A tyrosine on one of the target's strands sits under the binder's sheet, meeting side chains from different binder strands. The target is a Natrialbaceae protein annotated as a Tat (twin-arginine translocation) pathway signal sequence, and the chain shown may be one domain of it.

Target sequence: MVSRRNLLTSIATLTSATLAGCSTFLEEESDRHYANMYNGAEKPHDFVVTVTNKAGETIFDHEYELGARSADENRIIDGTPREVTVTIDDTNPVQFPWAPRDGVGTYPEDGCSEGTSASLVIYYQMATEEEITPIYGCATVRDQ

Starting minibinder, 64 residues: RRREIIGEAQRRDNYVALARDLDDPTSIVALYVGPDGLPKPRQLTVDADDDVDDVIDRAFDLLQ

Structure prediction before any mutation:
């Protein structure tokens, strides 16, 4: 028997938003996110970070020239991220999904609160590993 | 915003990194990675001449 609970009742219960809530939810989905690059290594590295959406369009592309043990924060991704690609110094790229809910960090199970959005820290050589550690959180994205 | 990583430590399953703003030495943030479900501080308030090891200890105390 195929389930018929698609969803006459469940959908209706999920759509009972307050008057102010509708406007607030639209503002929370502005699709602006911070990208942050951390070089934990004891020597300088170049990182090229590219983020694509579900259509395969590039919504972020930046080259970080970072000295030893330094970081560059608060660069804006405009759009809905799907996949992140990091190239370290011309090596083979590393790819990982944009997955704040399933990743490590402070991103809450219920998602970011009103006025905030998912942010990504890309940490190279955390705890002596050579690998990239994606760390997710929430932030209020500001233009400057 | 440019930062310098001024300290890193691991205690059990938790990892903390501290990074200081290059333009504001009183602005230090902590990055936490470890077992989930615990509240994590977003930023520490520190004096510019605080000892990094003491700041790390305070960061781990906030994970308790």
């Amino acid at each position: 028997m195929v389930s018929r609970r698609n969803l006459l009742t469940s959908i209706a219960t999920l759509t009972s938003a307050t008057l102010a809530g509708c406007s607030t939810f639209l503002e929370e989905e502005s699709d602006r996110h911070y990208a942050n690059m951390y070089n934990g290594a004891e020597k300088p590295h170049d990182f090229v970070v590219t983020v694509t959406n579900k259509a395969g369009e590039t919504i972020f592309d930046h080259e970080y020239e970072l000295g030893a043990r330094s970081a560059d924060e608060n660069r804006i991704i405009d759009g809905t991220p799907r996949e992140v690609t990091v190239t370290i110094d011309d090596t083979n790229p590393v790819q990982f999904p944009w997955a704040p809910r399933d990743g490590v960090g402070t991103y809450p199970e219920d998602g970011c609160s009103e006025g905030t959005s998912a942010s990504l820290v890309i940490y190279y050589q955390m705890a002596t590993e050579e690998e990239i550690t994606p760390i997710y959180g929430c932030a209020t994205v500001r233009d400057q | 915003r440019r930062r310098e990583i001024i300290g890193e430590a691991q205690r059990r399953d938790n990892y903390v990194a501290l990074a200081r703003d290059l333009d504001d030495p009183t602005s230090i943030v902590a990055l936490y990675v470890g077992p989930d479900g615990l509240p994590k501080p977003r930023q520490l308030t520190v004096d510019a001449d605080d000892d990094v090891d003491d700041v790390i200890d305070r960061a781990f105390d906030l994970l308790q």

All structures and binding effects described here are computed, and none is measured.

The binder's first strand pairs with the target backbone at Arg69, Ala71 and Glu73, while its sheet covers that tyrosine, Tyr38, along with target Val121, Tyr123, Met126 and Ile135. Every mutation is made in the binder, starting from the best design so far, called the baseline.

We begin with G7W. Binder Gly7, on the first strand, only grazes target Arg69. If the binder acquires this mutation, the complex is predicted to be less stable, so the baseline stays. Tryptophan also just brushes Arg69, apparently adding bulk without finding a surface to cover.

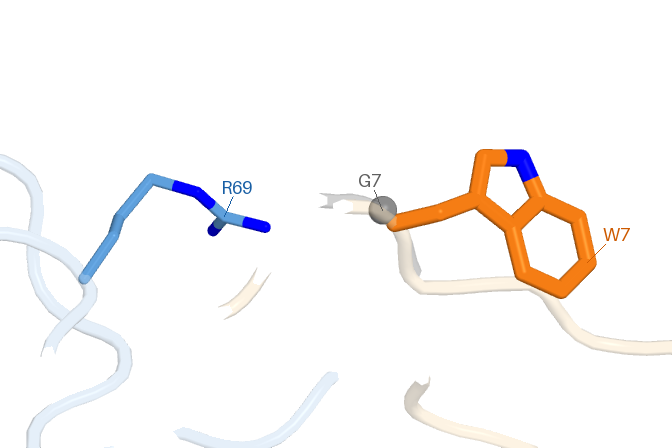
G7W beside target Arg69, with the old residue in gray, the new side chain in orange and the target in blue. Here and below, any dashes link polar atoms that lie close in one sampled model; the text goes by what most predictions agree on, which may be fewer bonds.

V33L lengthens a third-strand valine that rests against target Val104, Met126 and Ile135. When binding is modelled for this variant, the result is a loss relative to the baseline. Leucine touches the same residues, so the contacts do not explain the difference.

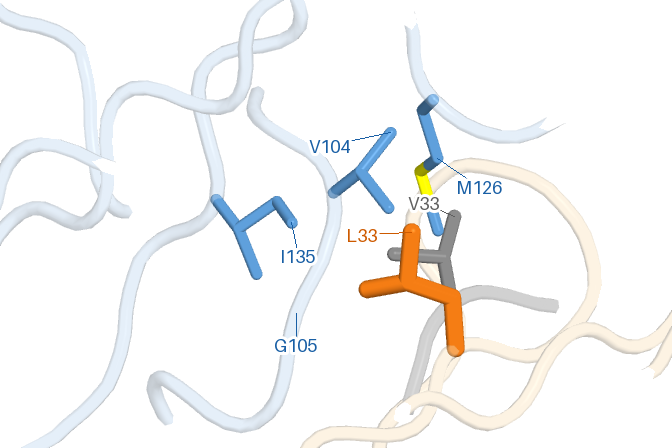
V33L with target Val104, Gly105, Met126 and Ile135.

The next design combines R1L and A19P. Binder Arg1 shares a backbone hydrogen bond with target Glu73, and Ala19, on the binder's second strand, lies against target Tyr38. With the pair tried, predicted binding drops sharply. The binder can no longer be placed reliably. Proline lacks a backbone NH and may disrupt the strand, though this design cannot separate the two mutations.

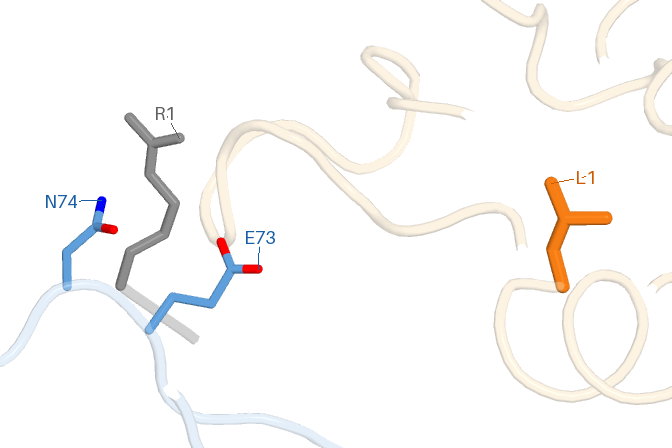
R1L laid onto the earlier design's pose, near target Glu73 and Asn74.

E4F replaces a first-strand glutamate that makes only glancing contact with target Arg69 and Ser70. With E4F, the binder is expected to bind about as tightly, and the mutation is not kept. Phenylalanine is just as peripheral, which suggests this side chain contributes little to the interface.

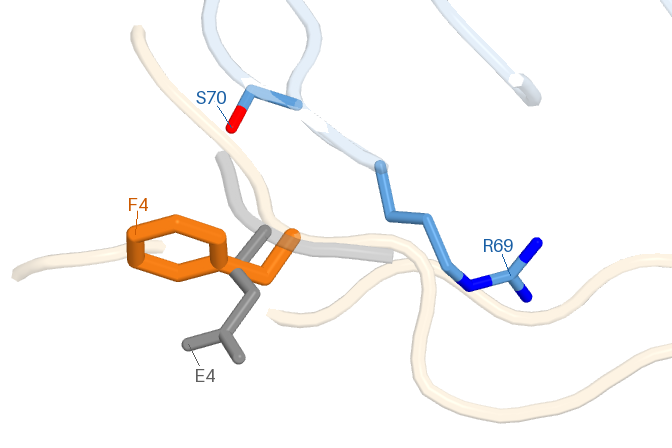
E4F beside target Arg69 and Ser70.

R1N and I5D come together. Binder Arg1 pairs with the backbone of target Glu73, while binder Ile5 nestles against target Tyr38, Arg69 and Tyr123 and shares a backbone hydrogen bond with Arg69. The pair likely makes a far looser binder than the baseline, according to the prediction. No dependable pose emerges. A charge placed between the tyrosines is a plausible cause, although either mutation could contribute.

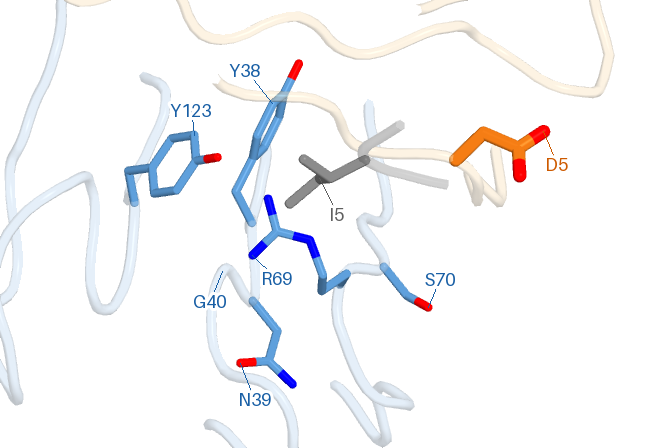
I5D among target residues including Tyr38, Arg69 and Tyr123.

I5M exchanges that same isoleucine, with its contacts to the tyrosines and Arg69, for a longer, unbranched hydrophobic residue. The calculation flags affinity as far down. Methionine keeps those contacts and also reaches target Asn39 and Ser70, while binder Arg3 stops leaning on target Glu73. Touching more residues need not mean fitting better: the site probably suits isoleucine's compact, branched shape, which also favors a strand.

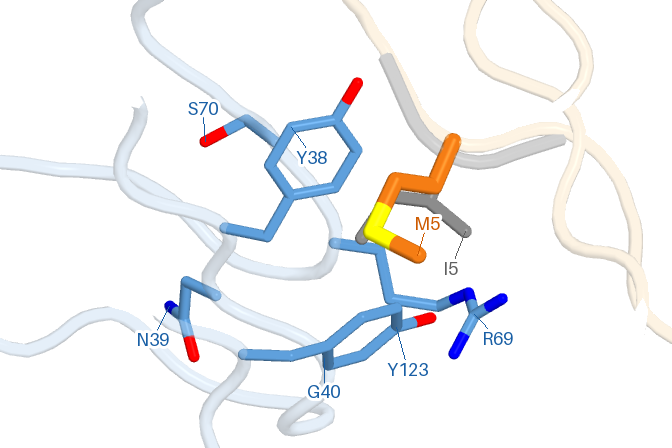
I5M with target Tyr38, Asn39, Arg69, Ser70 and Tyr123.

G7I puts a branched side chain on binder Gly7, at the fringe of target Arg69. Assuming the binder takes on G7I, the modelled complex is less stable. Isoleucine hardly engages Arg69, and the binder shifts on the target, perhaps to accommodate the added bulk.

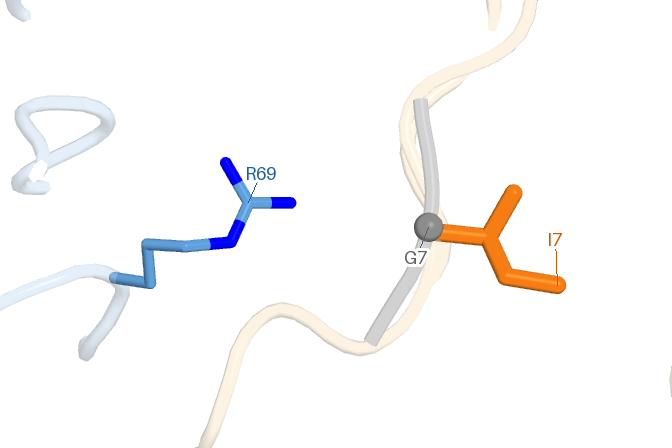
G7I next to target Arg69.

R2Y and A19Y introduce tyrosines where binder Arg2 lies against target Asp72 and binder Ala19 against target Tyr38. Computed binding for this variant shows a large loss relative to the baseline. There is no trustworthy pose to inspect. Crowding against Tyr38 is one possibility, but the effect of R2Y is not isolated.

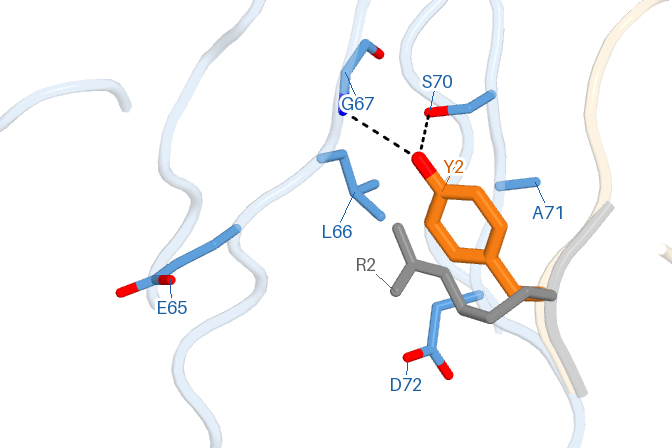
R2Y near target residues including Ser70, Ala71 and Asp72.

I5D now appears alone, replacing the isoleucine that meets target Tyr38, Arg69 and Tyr123. Binding falls steeply, per the model. Again the binder has no reliable placement, so I5D is enough for a large loss without R1N. Aspartate is short, charged and costly to remove from water, and it presumably cannot reproduce isoleucine's fit against the rings.

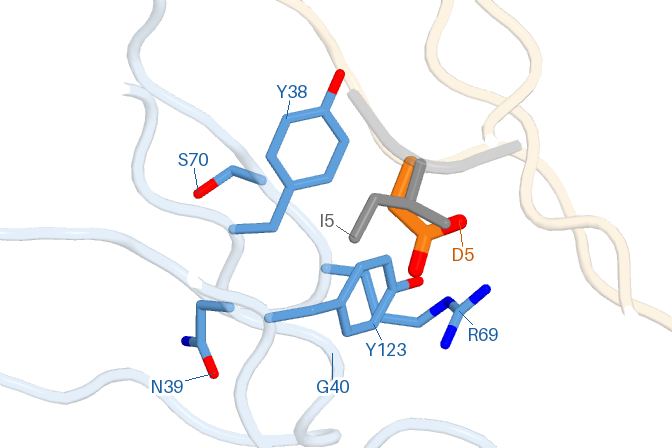
I5D laid onto the earlier design's pose, near target Tyr38, Arg69 and Tyr123.

A19F adds a ring to the binder alanine that touches target Tyr38. With A19F, the binder is expected to bind much less tightly. Its position on the target becomes uncertain. Taken with the proline and tyrosine designs, this suggests that position 19 needs a small residue with an ordinary backbone. An aromatic residue on the target does not always leave room for an aromatic partner.

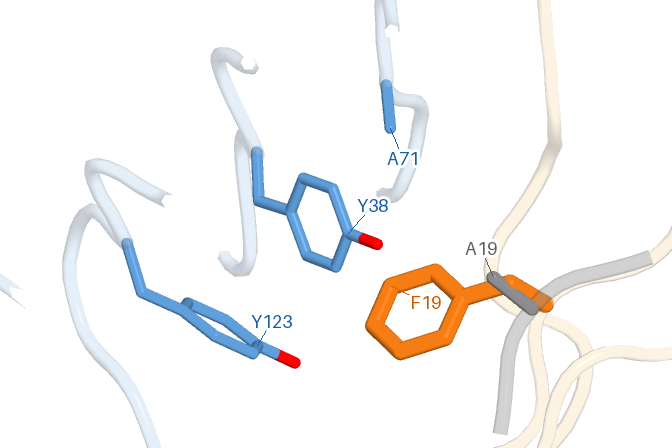
A19F with target Tyr38, Ala71 and Tyr123.

G7L returns to the binder glycine that skims target Arg69. The prediction is that G7L makes a looser binder than the baseline. Leucine finds no lasting contact with the target. Tryptophan, isoleucine and leucine all fare worse without gaining a partner, so glycine's small size or backbone freedom may matter to the binder's own shape.

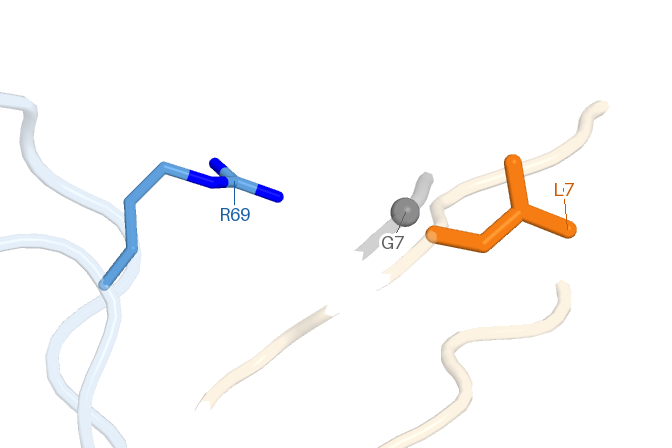
G7L near target Arg69.

P41R changes a proline on the binder's fourth strand that has no consistent contact with the target. Predicted affinity registers a large rise, and this design becomes the baseline. Arg41 forms a salt bridge with target Glu73, already the partner of binder Arg3. Binder Leu31 and Pro39 gain contact with target Ile135, binder Tyr15 trades target Met126 for Thr128, and binder Val33 leaves target Val104. The new charge pair probably helps, and removing proline may also let the strand settle differently.

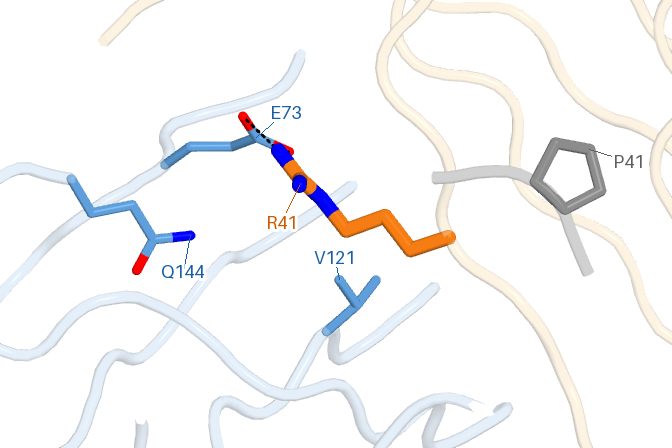
P41R with the old binder laid onto the new pose, showing target Glu73, Val121 and Gln144.

R1G and V33R are added on top of P41R. In this baseline, binder Arg1 rests on target Glu73 as well as bonding to its backbone, and binder Val33 contacts target Met126 and Ile135. If the binder acquires both, the complex is predicted to be more stable, and both are carried forward. Gly1 keeps the backbone bond, which needs no side chain, while Arg33 only skirts target Met126, Glu129 and Thr133. Binder Tyr15 returns from target Thr128 to Met126, and binder Glu8 loses its hydrogen bond to target Tyr123. These contacts do not clearly explain the gain, and neither mutation can be credited alone.

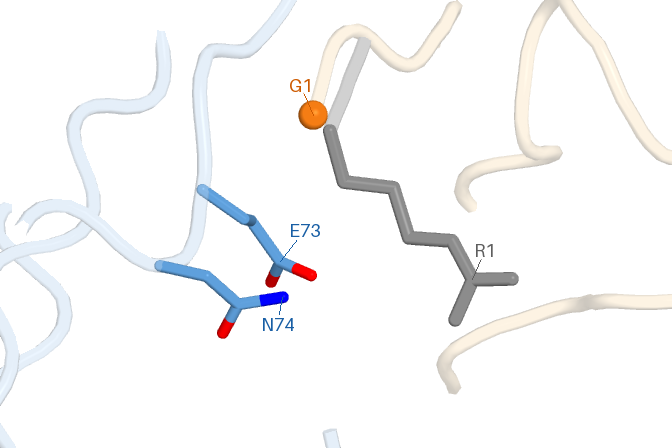
R1G beside target Glu73 and Asn74.

K40H and Q43R both alter the fourth strand, where binder Lys40 now lightly touches target Ile135 and binder Gln43 has no regular target partner. Modelled binding for this variant comes out far below the baseline. His40 settles against target Thr106, and Arg43 stays unengaged. Binder Arg2 gains a salt bridge with target Asp72 but loses its hydrogen bond to the backbone of target Ala71, and binder Leu31 parts from target Ile135. Those losses may outweigh the gains, though which mutation causes them is unknown.

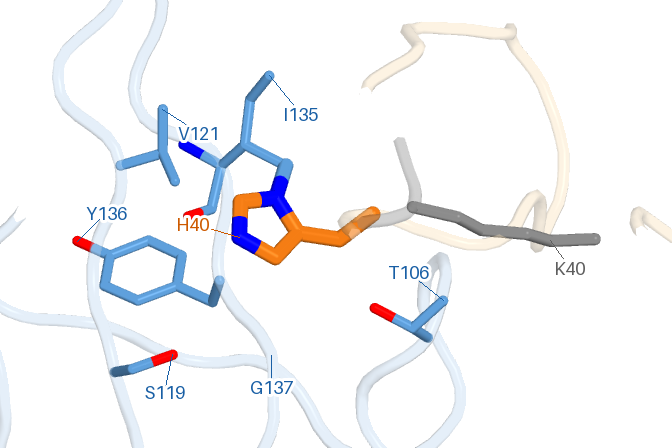
K40H near target residues including Thr106, Val121 and Ile135.

R3S shortens binder Arg3, which lies along target Glu73, forms a salt bridge with it and pairs with the backbone of target Ala71. When serine is tried, computed binding drops a long way. Ser3 keeps the backbone pairing and hydrogen-bonds to Glu73, but the salt bridge is gone, as is the one from binder Arg41. A neutral hydrogen bond seems a poor substitute for positive charge here.

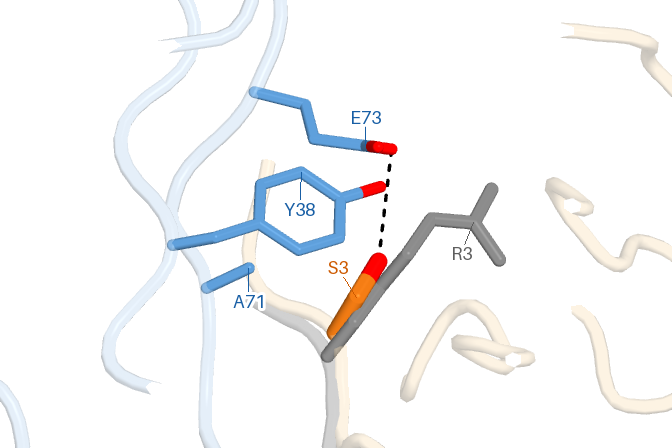
R3S with target Tyr38, Ala71 and Glu73.

L31A trims a third-strand leucine that spans target Tyr38, Val121, Tyr123 and Ile135. With L31A, the binder is expected to hold on far less tightly. Alanine reaches only Tyr123, and binder Arg2 loses its hydrogen bond to target Ala71. The smaller side chain probably leaves a gap in the hydrophobic center of the interface.

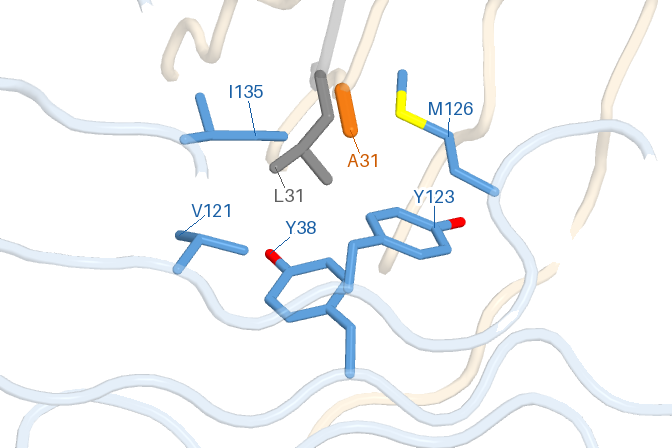
L31A among target Tyr38, Val121, Tyr123, Met126 and Ile135.

The best design overall carries R1G, V33R and P41R. It is predicted to bind far better than the starting design, and its interface is modelled with confidence.

Final sequence: GRREIIGEAQRRDNYVALARDLDDPTSIVALYRGPDGLPKRRQLTVDADDDVDDVIDRAFDLLQ

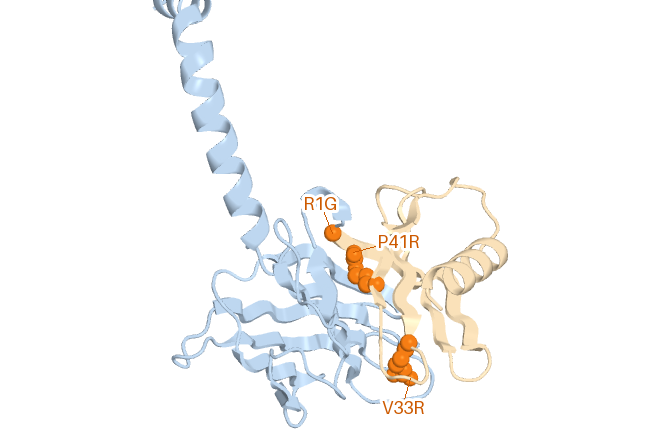
The whole final complex, with the target in pale blue, the binder in pale orange and the side chains that differ from the start as orange spheres.

For this target, the predictions favor a binder strand paired with the backbone of target Arg69, Ala71 and Glu73, with arginines at binder positions 3 and 41 reaching the Glu73 side chain. Around target Tyr38 they favor closely sized nonpolar binder residues: branched isoleucine at 5, small alanine at 19, and leucine at 31, long enough to reach target Val121 and Ile135 too. Binder Gly1 and Arg33 are supported only as a pair, and position 4 tolerates phenylalanine without benefit. The predictions argue against large hydrophobic residues at binder position 7, aspartate or methionine at 5, a ring at 19, leucine at 33, the K40H and Q43R combination, and cutting back the side chains of binder Arg3 or Leu31.